# Antibody Fv variants against a bacterial phosphotyrosine protein phosphatase

The starting design is an antibody Fv that sits against a largely helical face of a bacterial phosphotyrosine protein phosphatase. All structures and binding effects described here are computed rather than measured.

Target: MKKVLMVCSGNLDRSPTAAMVLAEMCAPMWVASAGTERWAKNKVTQELLEEADIICVMEDAHHRHIHKQFGPEHASKVVVLDVPDNYVCWDADLVRILKPKIRAALGLPTSQ

Starting design: VH: QITLKESGPTLVKPTQTLTLTCTFSGFSLSNGFVYPSWIRQPPGKALEWLASIIYTDKKAYNPSLKSRLTVTKDTSKNQVVLTMTNMDPVDTATYYCARRALQALDYWGQGTLVTVSS VL: DIQMTQSPSSLSTSVGDRVTITCRASQDIVDALAWYQQKPGKAPKLLIYDASILQSGVASRFSGSGSGTDFTFTISSLQPEDVATYFCQQYLGQALTFGQGTKLEIK

Modelled complex:
Amino acid sequence: MKKVLMVCSGNLDRSPTAAMVLAEMCAPMWVASAGTERWAKNKVTQELLEEADIICVMEDAHHRHIHKQFGPEHASKVVVLDVPDNYVCWDADLVRILKPKIRAALGLPTSQ
Amino acid sequence: QITLKESGPTLVKPTQTLTLTCTFSGFSLSNGFVYPSWIRQPPGKALEWLASIIYTDKKAYNPSLKSRLTVTKDTSKNQVVLTMTNMDPVDTATYYCARRALQALDYWGQGTLVTVSS
Amino acid sequence: DIQMTQSPSSLSTSVGDRVTITCRASQDIVDALAWYQQKPGKAPKLLIYDASILQSGVASRFSGSGSGTDFTFTISSLQPEDVATYFCQQYLGQALTFGQGTKLEIK
């Protein structure tokens, strides 16, 4: 069982969709979504980073932000999914991209 | 036990506005990963999705009907309301409310037949 | 706007026969596909989700397979109580779309 934090910039589209996709594919012990921008709906905090077993970020810039703001101690938990900011929340194209990337990042089977 | 029940008029005149209410029992509408949804089925025809209230209370609408639809939620009453404007005889259908969990539509109401005629 | 094309539109077969119904999506939906059974005057009942996972309480003679755009629903041995209309439905994103249905009858 894993605690998973999904991170994007604003916490409006990519990271909430990623949280919904993971919850659908399996029953994680805990899943949350957060954003790196100061205007984000749910901001990344030290507490969220510490609680997570795995931190899935959408772009490398989010990884660099976490390193700058919170230091290097979370680096080994970060996985970059490489999902561009071209989508709205729960768009079918976004879900299509996220499913295989989340499976790979978490070591989940391609079928259950 | 989870149950969903549709209520509202069964007969509506052309151009009138339809208002349907779905009452949920056995779970709370404040659950963030449970999405109330409205689906209709004209007699002898395919199911057609109308609207859902999704994550963070955003509304999703069938694009072909979006200008005619409004969906709202009242968590204190555990109810969802669908409003559809400018009704026409072709809108005659059984209207269902259903629950979309992050899997498909796992619980449905019994449906209510709405007839649109003069 | 993902379209679902279901075939056949109707099917008449005998008790004990194997039944196969197919669905094609106009776009890759990964595994976000459900199958429903609907009897006259009743709401649809969910049988299968995520293309292949049997809903709790559903008989094991029902199964589903496929991914991407091509999906198959199977009844391994048709029973009299299986007379119904069967629908596929995609749920990859926020919008839901349904196949037109397959009416299943016994000869």
């Amino acid at each position: 069982m894993k605690k998973v934090l999904m991170v994007c910039s604003g916490n409006l589209d990519r990271s909430p969709t990623a949280a919904m996709v993971l919850a659908e594919m399996c029953a994680p012990m805990w899943v949350a979504s957060a954003g790196t921008e100061r205007w984000a709906k749910n901001k990344v905090t030290q507490e969220l980073l510490e609680e997570a077993d795995i931190i899935c970020v959408m772009e490398d810039a989010h990884h660099r932000h976490i390193h700058k703001q919170f230091g290097p101690e979370h680096a080994s938990k970060v996985v970059v999914l490489d999902v561009p900011d071209n989508y709205v929340c729960w768009d079918a194209d976004l879900v299509r991209i996220l499913k295989p990337k989340i499976r790979a990042a978490l070591g989940l089977p391609t079928s259950q | 036990q989870i149950t969903l029940k549709e209520s509202g008029p069964t007969l509506v005149k052309p151009t009138q506005t339809l208002t349907l209410t779905c009452t949920f029992s056995g779970f709370s509408l404040s659950n963030g990963f449970v999405y109330p949804s409205w689906i209709r089925q004209p007699p002898g025809k395919a199911l057609e999705w109308l609207a859902s209230i999704i994550y963070t209370d955003k509304k999703a609408y069938n694009p072909s009907l979006k200008s005619r639809l409004t969906v709202t939620k009242d968590t204190s009453k555990n109810q969802v309301v669908l409003t559809m404007t400018n009704m026409d005889p072709v809108d005659t259908a059984t209207y269902y409310c259903a629950r979309r969990a992050l899997q498909a539509l796992d619980y449905w109401g019994q449906g209510t037949l709405v007839t649109v005629s003069s | 706007d993902i379209q679902m094309t279901q075939s056949p539109s109707s099917l008449s077969t005998s008790v004990g026969d194997r039944v196969t119904i197919t669905c094609r999506a106009s776009q890759d939906i990964v595994d976000a596909l459900a199958w429903y059974q609907q009897k006259p005057g009743k709401a649809p009942k969910l049988l299968i989700y995520d293309a292949s996972i049997l809903q709790s309480g559903v008989a094991s003679r029902f199964s589903g397979s496929g991914s991407g755009t091509d999906f198959t629903f199977t009844i391994s041995s048709l029973q009299p109580e299986d007379v119904a209309t069967y629908f596929c439905q995609q749920y990859l994103g926020q919008a839901l779309t349904f196949g037109q249905g397959t009416k299943l009858e016994i000869k």

Numbering is sequential along each chain and follows no antibody scheme. The heavy chain makes mostly nonpolar contacts: Phe33 and Tyr55 cover target Met20, Leu102 lies against target Ala23 and Glu24, and Tyr35, Ile54 and Arg100 gather around target Trp90. On the light chain, Gln27 and the backbone of Asp28 hydrogen-bond to target Arg96, while Asp31 pairs with target Lys99 and Arg103. Light Leu92 rests on target Ala92, Val95 and Arg96, and light Gln94 shares a backbone hydrogen bond with target Trp90.

## The Met20 patch and the light-chain loops

Trial 1 makes heavy F33E in CDR-H1, where the phenyl ring lies on target Met20. Relative to the starting design, predicted binding deteriorates. The variant cannot be placed reliably, and a likely reason is that a carboxylate is a poor partner for nonpolar methionine.

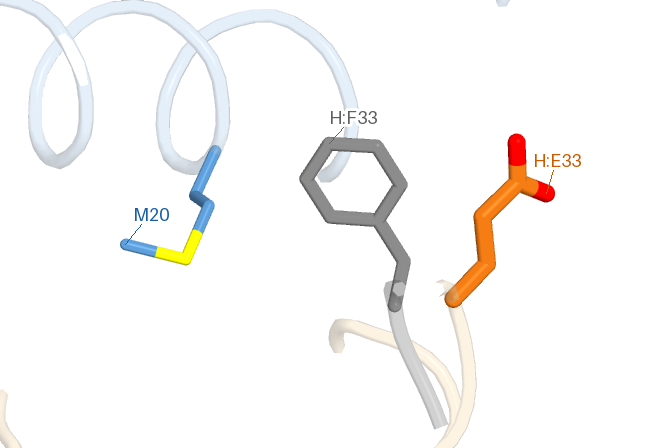
Heavy F33E beside target Met20, with the old side chain in gray, the new one in orange and the target in blue. Only one of the repeated predictions is pictured each time, with dashes for its possible hydrogen bonds; a bond that most other predictions lack is treated as absent in the text.

Trial 2 combines light D28Y/Y91R. Asp28 in CDR-L1 leans on target Arg96 and bonds to it through the backbone, while Tyr91 in CDR-L3 grazes target Glu24. Owing to the pair, the modelled complex weakens. No dependable arrangement emerges, and this trial cannot apportion the loss between the mutations.

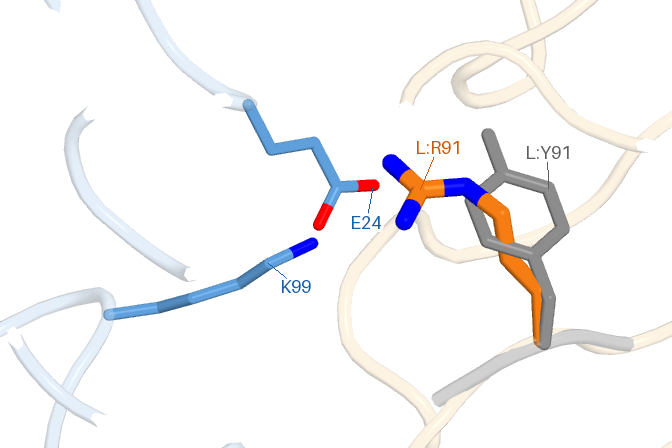
Light Y91R from the double mutant, laid onto the earlier pose, with target Glu24 and Lys99.

Trial 3 takes light Y91R alone, again replacing the ring at the edge of target Glu24. Computed affinity turns out lower, with an uncertain placement, so this mutation is unfavorable even without D28Y. Arginine might complement the glutamate, but target Lys99 is also nearby and may repel it.

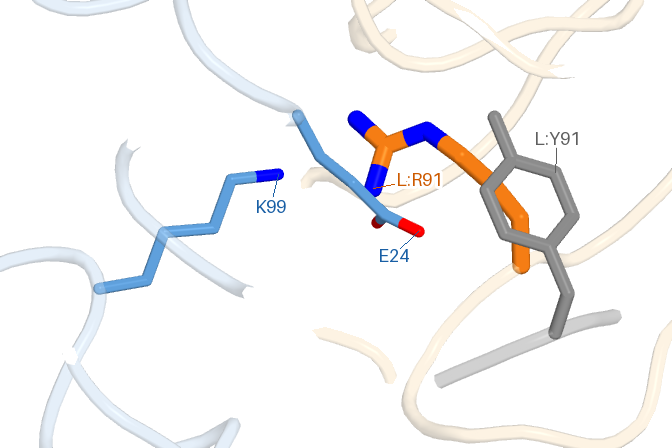
Light Y91R with target Glu24 and Lys99.

Trial 4, heavy Y55G, removes a CDR-H2 ring that spans target Pro16 and Met20. Incorporating it is expected to reduce affinity. The new contacts are unresolved, but glycine presumably leaves that surface uncovered and loosens the loop.

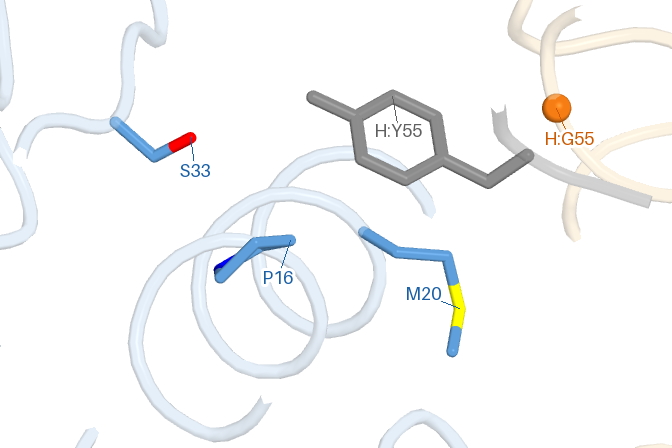
Heavy Y55G with target Pro16, Met20 and Ser33.

## CDR-L1 and the basic helix

Trial 5 makes light D31N, changing the aspartate that forms salt bridges with target Lys99 and Arg103. For this binder, the mutation hinders predicted binding. The variant has no well-defined fit. Asparagine keeps the size but drops the charge, which suggests that the starting design depends on an acid here.

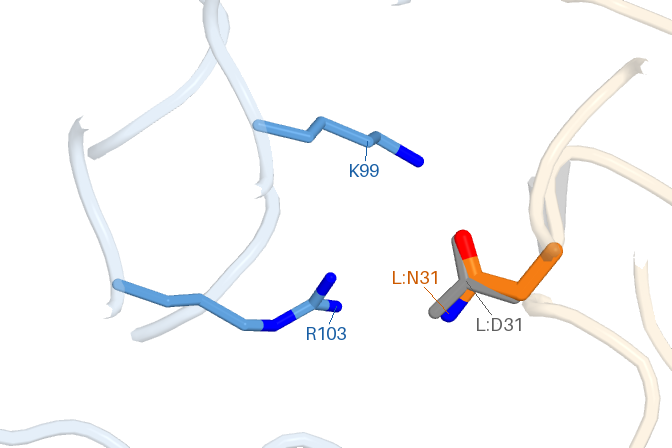
Light D31N, laid onto the earlier pose, with target Lys99 and Arg103.

Trial 6 replaces the same salt-bridging residue through light D31M. Against the starting design, still the current lead, computed binding deteriorates. Placement is again uncertain. Methionine and asparagine differ in shape and polarity, so the missing charge is the simplest shared explanation.

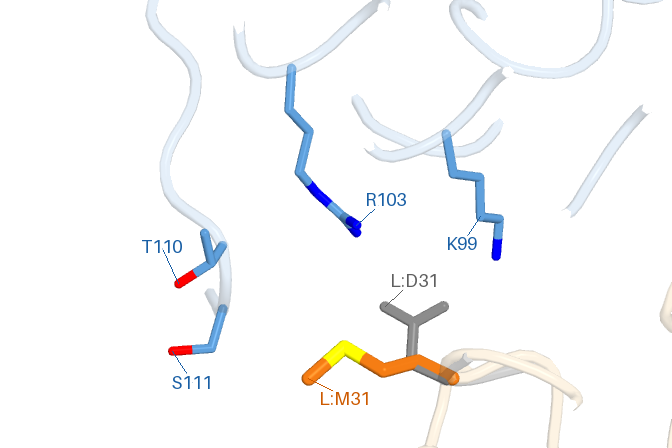
Light D31M, laid onto the earlier pose, with target Lys99, Arg103, Thr110 and Ser111.

Trial 7 moves one position along to light A32D, where alanine only just reaches target Lys99. Owing to this mutation, the modelled complex strengthens, and the variant becomes the current lead. Asp32 forms a salt bridge with Lys99, apparently outweighing the like charge of nearby target Glu24. Light Asp31 gives up its own bridge to Lys99, and light Asp28 and Val30 no longer rest against target Arg96. Meanwhile, the backbone of heavy Thr56 gains a hydrogen bond to target Lys41, and heavy Lys58 meets target Cys89.

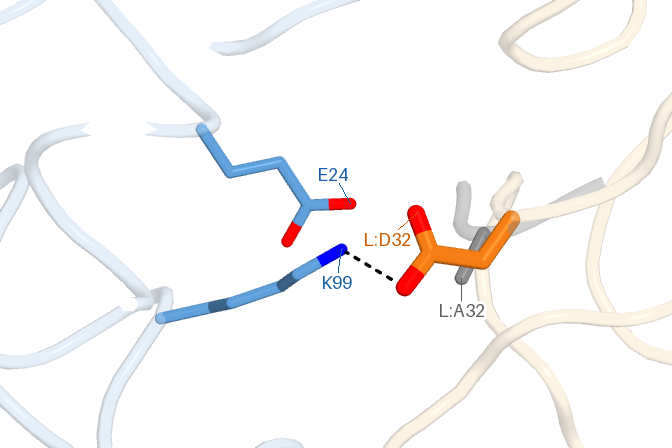
Light A32D with target Glu24 and Lys99.

## Heavy-chain loops around Pro16 and Met20

Trial 8 makes heavy T56Q in CDR-H2, where threonine contributes only that backbone bond to target Lys41. Predicted affinity turns out higher, and the mutation is carried forward. Gln56 keeps the bond, adds another to target Asn11, and lies against target Pro16 and Lys41. Its longer side chain seems to span a gap that threonine cannot.

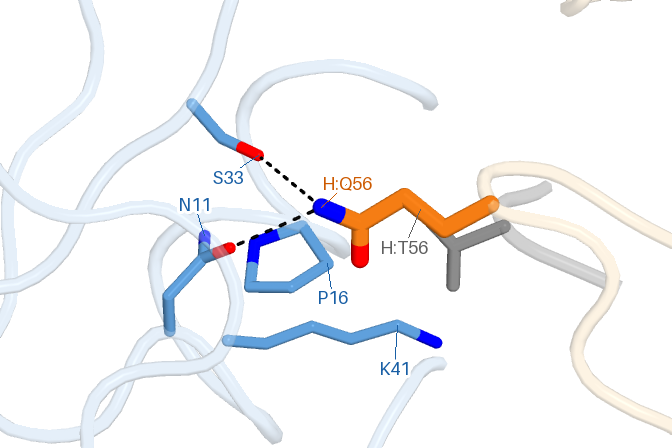
Heavy T56Q with target Asn11, Pro16, Ser33 and Lys41.

Trial 9, heavy F33Y, adds a hydroxyl to a ring that now sits among target Met20, Ala23 and Val31. Incorporating it is predicted to reduce affinity sharply. No trustworthy structure results. Together with F33E, this points to a snug, nonpolar site where oxygen atoms find little room or no partner.

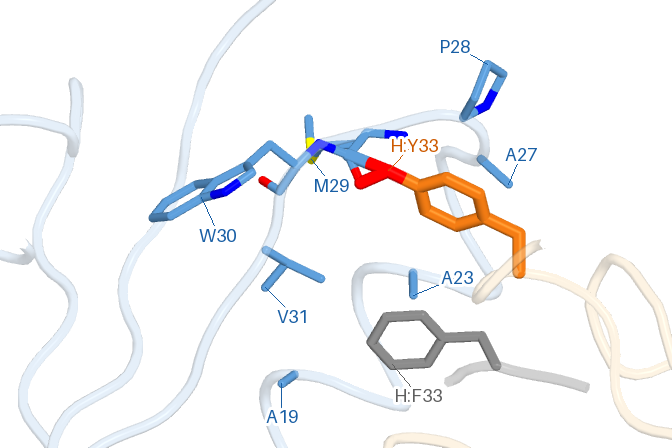
Heavy F33Y with target Ala19, Ala23 and the stretch from Ala27 to Val31.

Trial 10 makes heavy K58V. This CDR-H2 lysine hydrogen-bonds to the backbone of target Leu12 and contacts target Pro16 and Cys89, but lies near the positive charge of target Lys41. For this binder, the mutation is roughly neutral in the prediction, and the current lead keeps lysine. Valine merely brushes Lys41, so lost contacts and relieved repulsion may cancel.

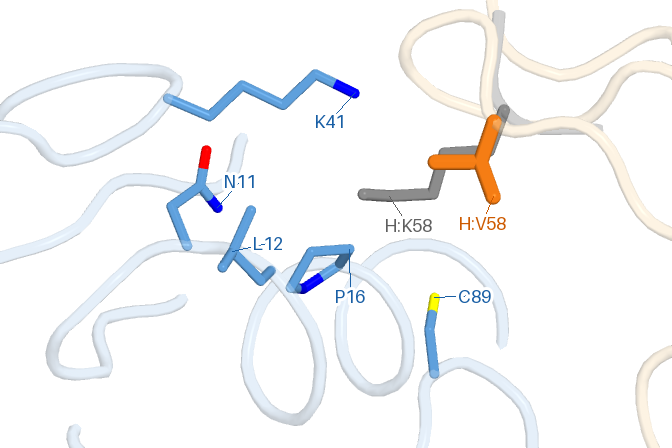
Heavy K58V with target Asn11, Leu12, Pro16, Lys41 and Cys89.

## Both sides of Trp90

Trial 11 makes light G93Q in CDR-L3, where glycine lightly touches target Trp90 and Val95. Relative to the current lead, predicted binding deteriorates greatly. The geometry is unresolved, but a side chain here may crowd the target or disturb the neighboring backbone bond to Trp90.

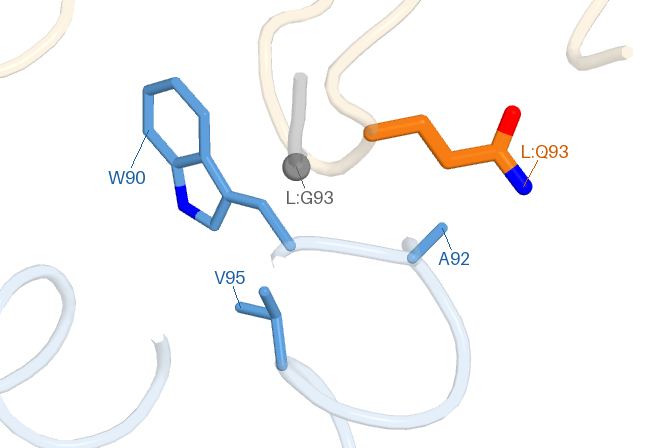
Light G93Q, laid onto the earlier pose, with target Trp90, Ala92 and Val95.

Trial 12, heavy Y35R, replaces a CDR-H1 ring that contacts both target Met20 and Trp90. Owing to the change, the computed complex weakens severely. It settles into no clear arrangement, plausibly because a flexible, charged side chain is costly to bury between those nonpolar groups.

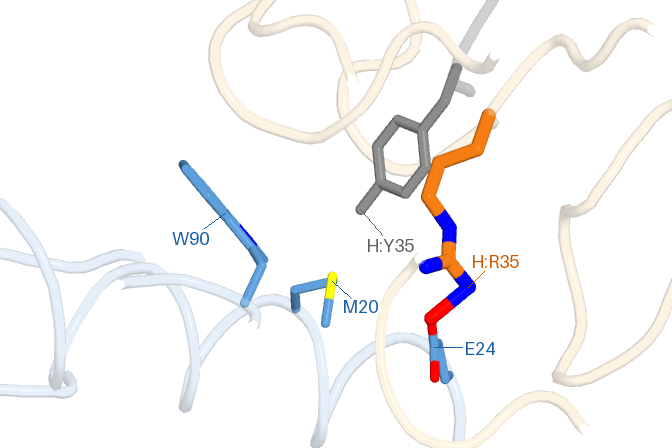
Heavy Y35R with target Met20, Glu24 and Trp90.

Trial 13 puts a shorter amide in place of the glycine beside target Trp90 and Val95, as light G93N. Modelled affinity turns out far lower, again without a reliable placement. Shortening the side chain offers no rescue, so the obstacle is probably more than glutamine's length.

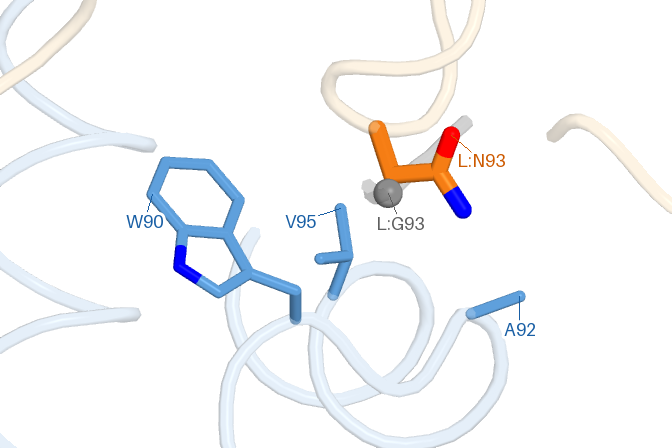
Light G93N with target Trp90, Ala92 and Val95.

Trial 14 combines heavy Y35N/light G93D, changing both the ring on target Met20 and Trp90 and the glycine near target Val95. Incorporating the pair is expected to reduce affinity greatly. The contacts cannot be read, and neither mutation is isolated, although losing the ring and filling the glycine's space are both plausible costs.

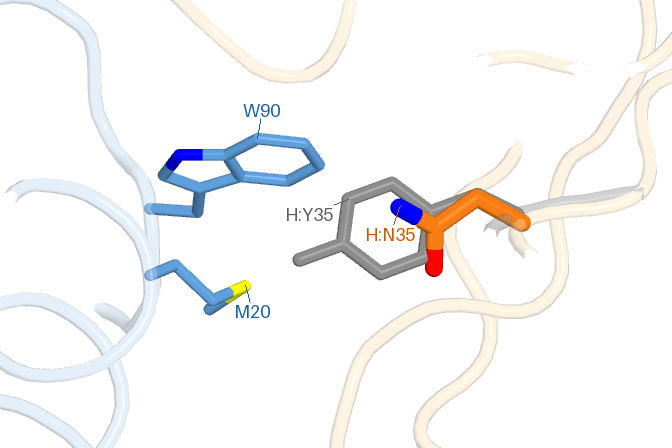
Heavy Y35N from the double mutant, laid onto the earlier pose, with target Met20 and Trp90.

## CDR-H3 and CDR-L3

Trial 15 makes heavy Q103G in CDR-H3, removing a side chain that hydrogen-bonds to the backbone of target Glu24. For this binder, the mutation helps predicted binding and joins the current lead. Gly103 hardly contacts Glu24, but heavy Leu102 now settles against that residue, and heavy Tyr55 against target Ser33. A smaller, more flexible residue may let its neighbors seat better, repaying the lost bond.

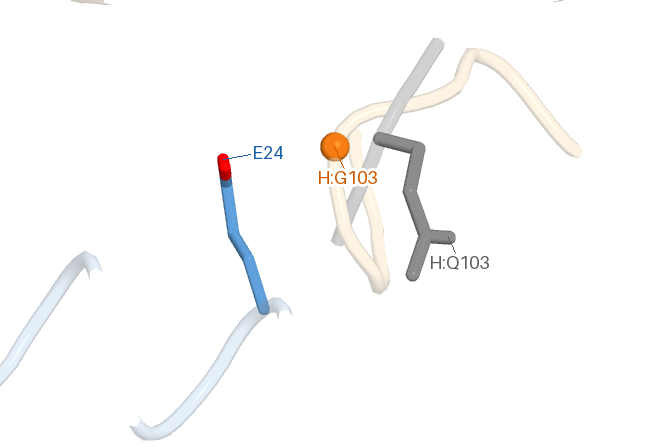
Heavy Q103G with target Glu24.

Trial 16 makes light G93K at the glycine that skims target Trp90 and Val95. Compared with the current lead, computed binding deteriorates steeply, and no credible fit is found. Since lysine and both amides fare alike, the position probably needs glycine's small size or its backbone freedom.

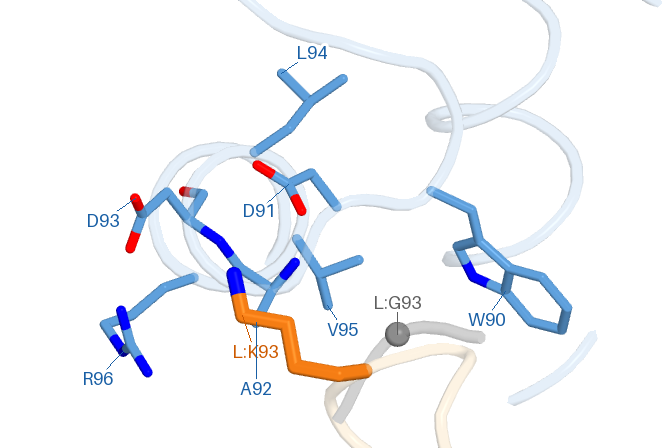
Light G93K, laid onto the earlier pose, with target residues Trp90 through Arg96.

## Polar edges of the interface

Trial 17, heavy Q56R, replaces the glutamine that bonds to target Asn11 and lies against target Pro16 and Lys41. Owing to this mutation, the modelled complex weakens greatly. Arg56 hydrogen-bonds to target Asn11 and Ser33 but loses the close fit with Pro16 and Lys41. Heavy Phe33 and Tyr55 leave target Ala19, and heavy Ile54 leaves target Met20, while light Asp28 and Val30 return to target Arg96. A bulky cation near Lys41 may be tipping the heavy chain off its nonpolar patch.

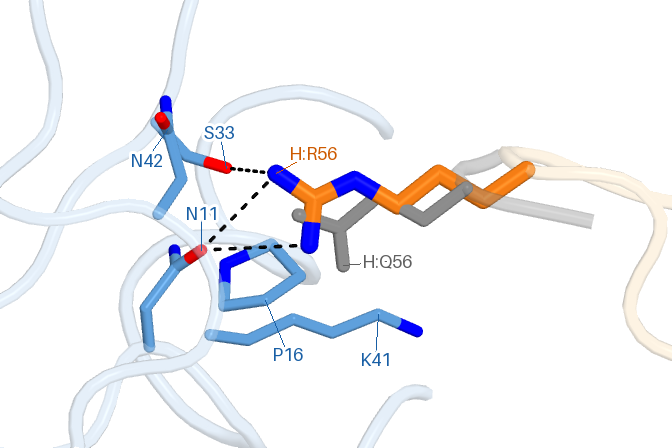
Heavy Q56R with target Asn11, Pro16, Ser33, Lys41 and Asn42.

Trial 18 combines light D31N/Q94G. In the current lead, Asp31 again bridges target Lys99 and Arg103, and also bonds to target Ser111. Gln94 lies on target Trp90 and hydrogen-bonds to the backbone there and at target Cys89. Predicted affinity following the pair turns out higher, and both mutations are kept. Asn31 makes only glancing contact with the two basic residues, Gly94 retains the backbone bond to Trp90, and heavy Gln56 gains a bond to target Ser33. With contacts mostly lost, the structure does not readily explain the gain, and neither mutation can be credited alone. D31N, unfavorable in trial 5, may be tolerated now because light Asp32 supplies the charge.

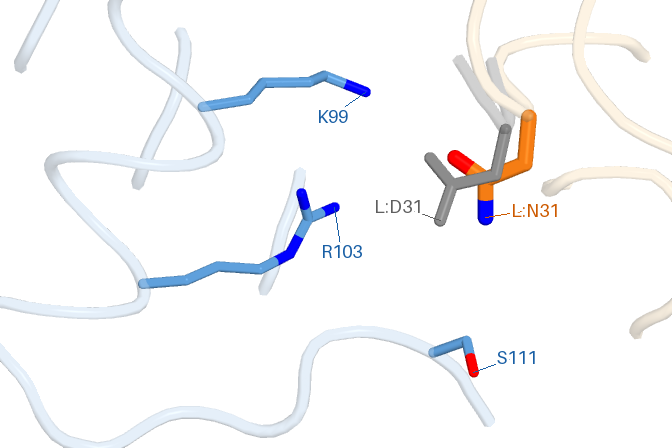
Light D31N from the double mutant, with target Lys99, Arg103 and Ser111.

## The whole interface

The top-ranked variant carries heavy T56Q/Q103G and light D31N/A32D/Q94G. Its predicted binding is far better than that of the starting design, and its interface is modelled with confidence.

Top-ranked design: VH: QITLKESGPTLVKPTQTLTLTCTFSGFSLSNGFVYPSWIRQPPGKALEWLASIIYQDKKAYNPSLKSRLTVTKDTSKNQVVLTMTNMDPVDTATYYCARRALGALDYWGQGTLVTVSS VL: DIQMTQSPSSLSTSVGDRVTITCRASQDIVNDLAWYQQKPGKAPKLLIYDASILQSGVASRFSGSGSGTDFTFTISSLQPEDVATYFCQQYLGGALTFGQGTKLEIK

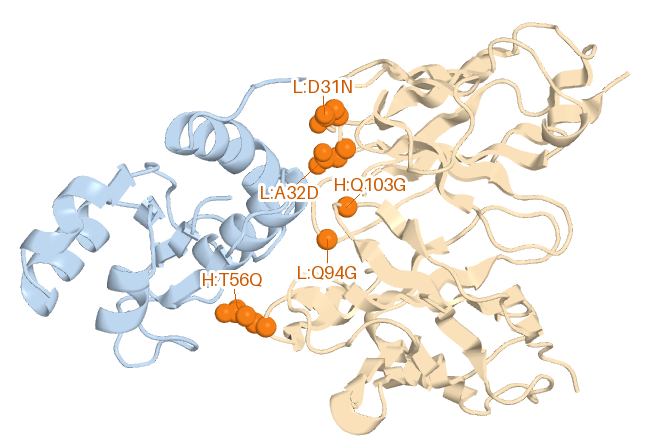
The whole final complex, with the target in pale blue, the binder in pale orange and side chains that differ from the start as orange spheres.

The predictions favor an aromatic core over target Met20 and Trp90: phenylalanine at heavy 33 and tyrosines at heavy 35 and 55, accompanied by heavy Ile54 and Arg100. Beside that core, they favor a neutral glutamine at heavy 56, long enough to reach target Asn11 and Ser33. The basic helix calls for an acid in CDR-L1, supplied in the top variant by light Asp32 against target Lys99, while light Gln27 and Asp28 hold target Arg96.

Glycine is favored at light 93 and heavy 103, and is compatible with the backbone bond from light 94 to target Trp90. Heavy 58 accepts lysine or valine about equally. The changes to avoid, by these predictions, are removing the core rings, adding even a hydroxyl at heavy 33, placing arginine at heavy 56 or light 91 near target lysines, giving light 93 a side chain, and neutralizing light 31 without an acid next door.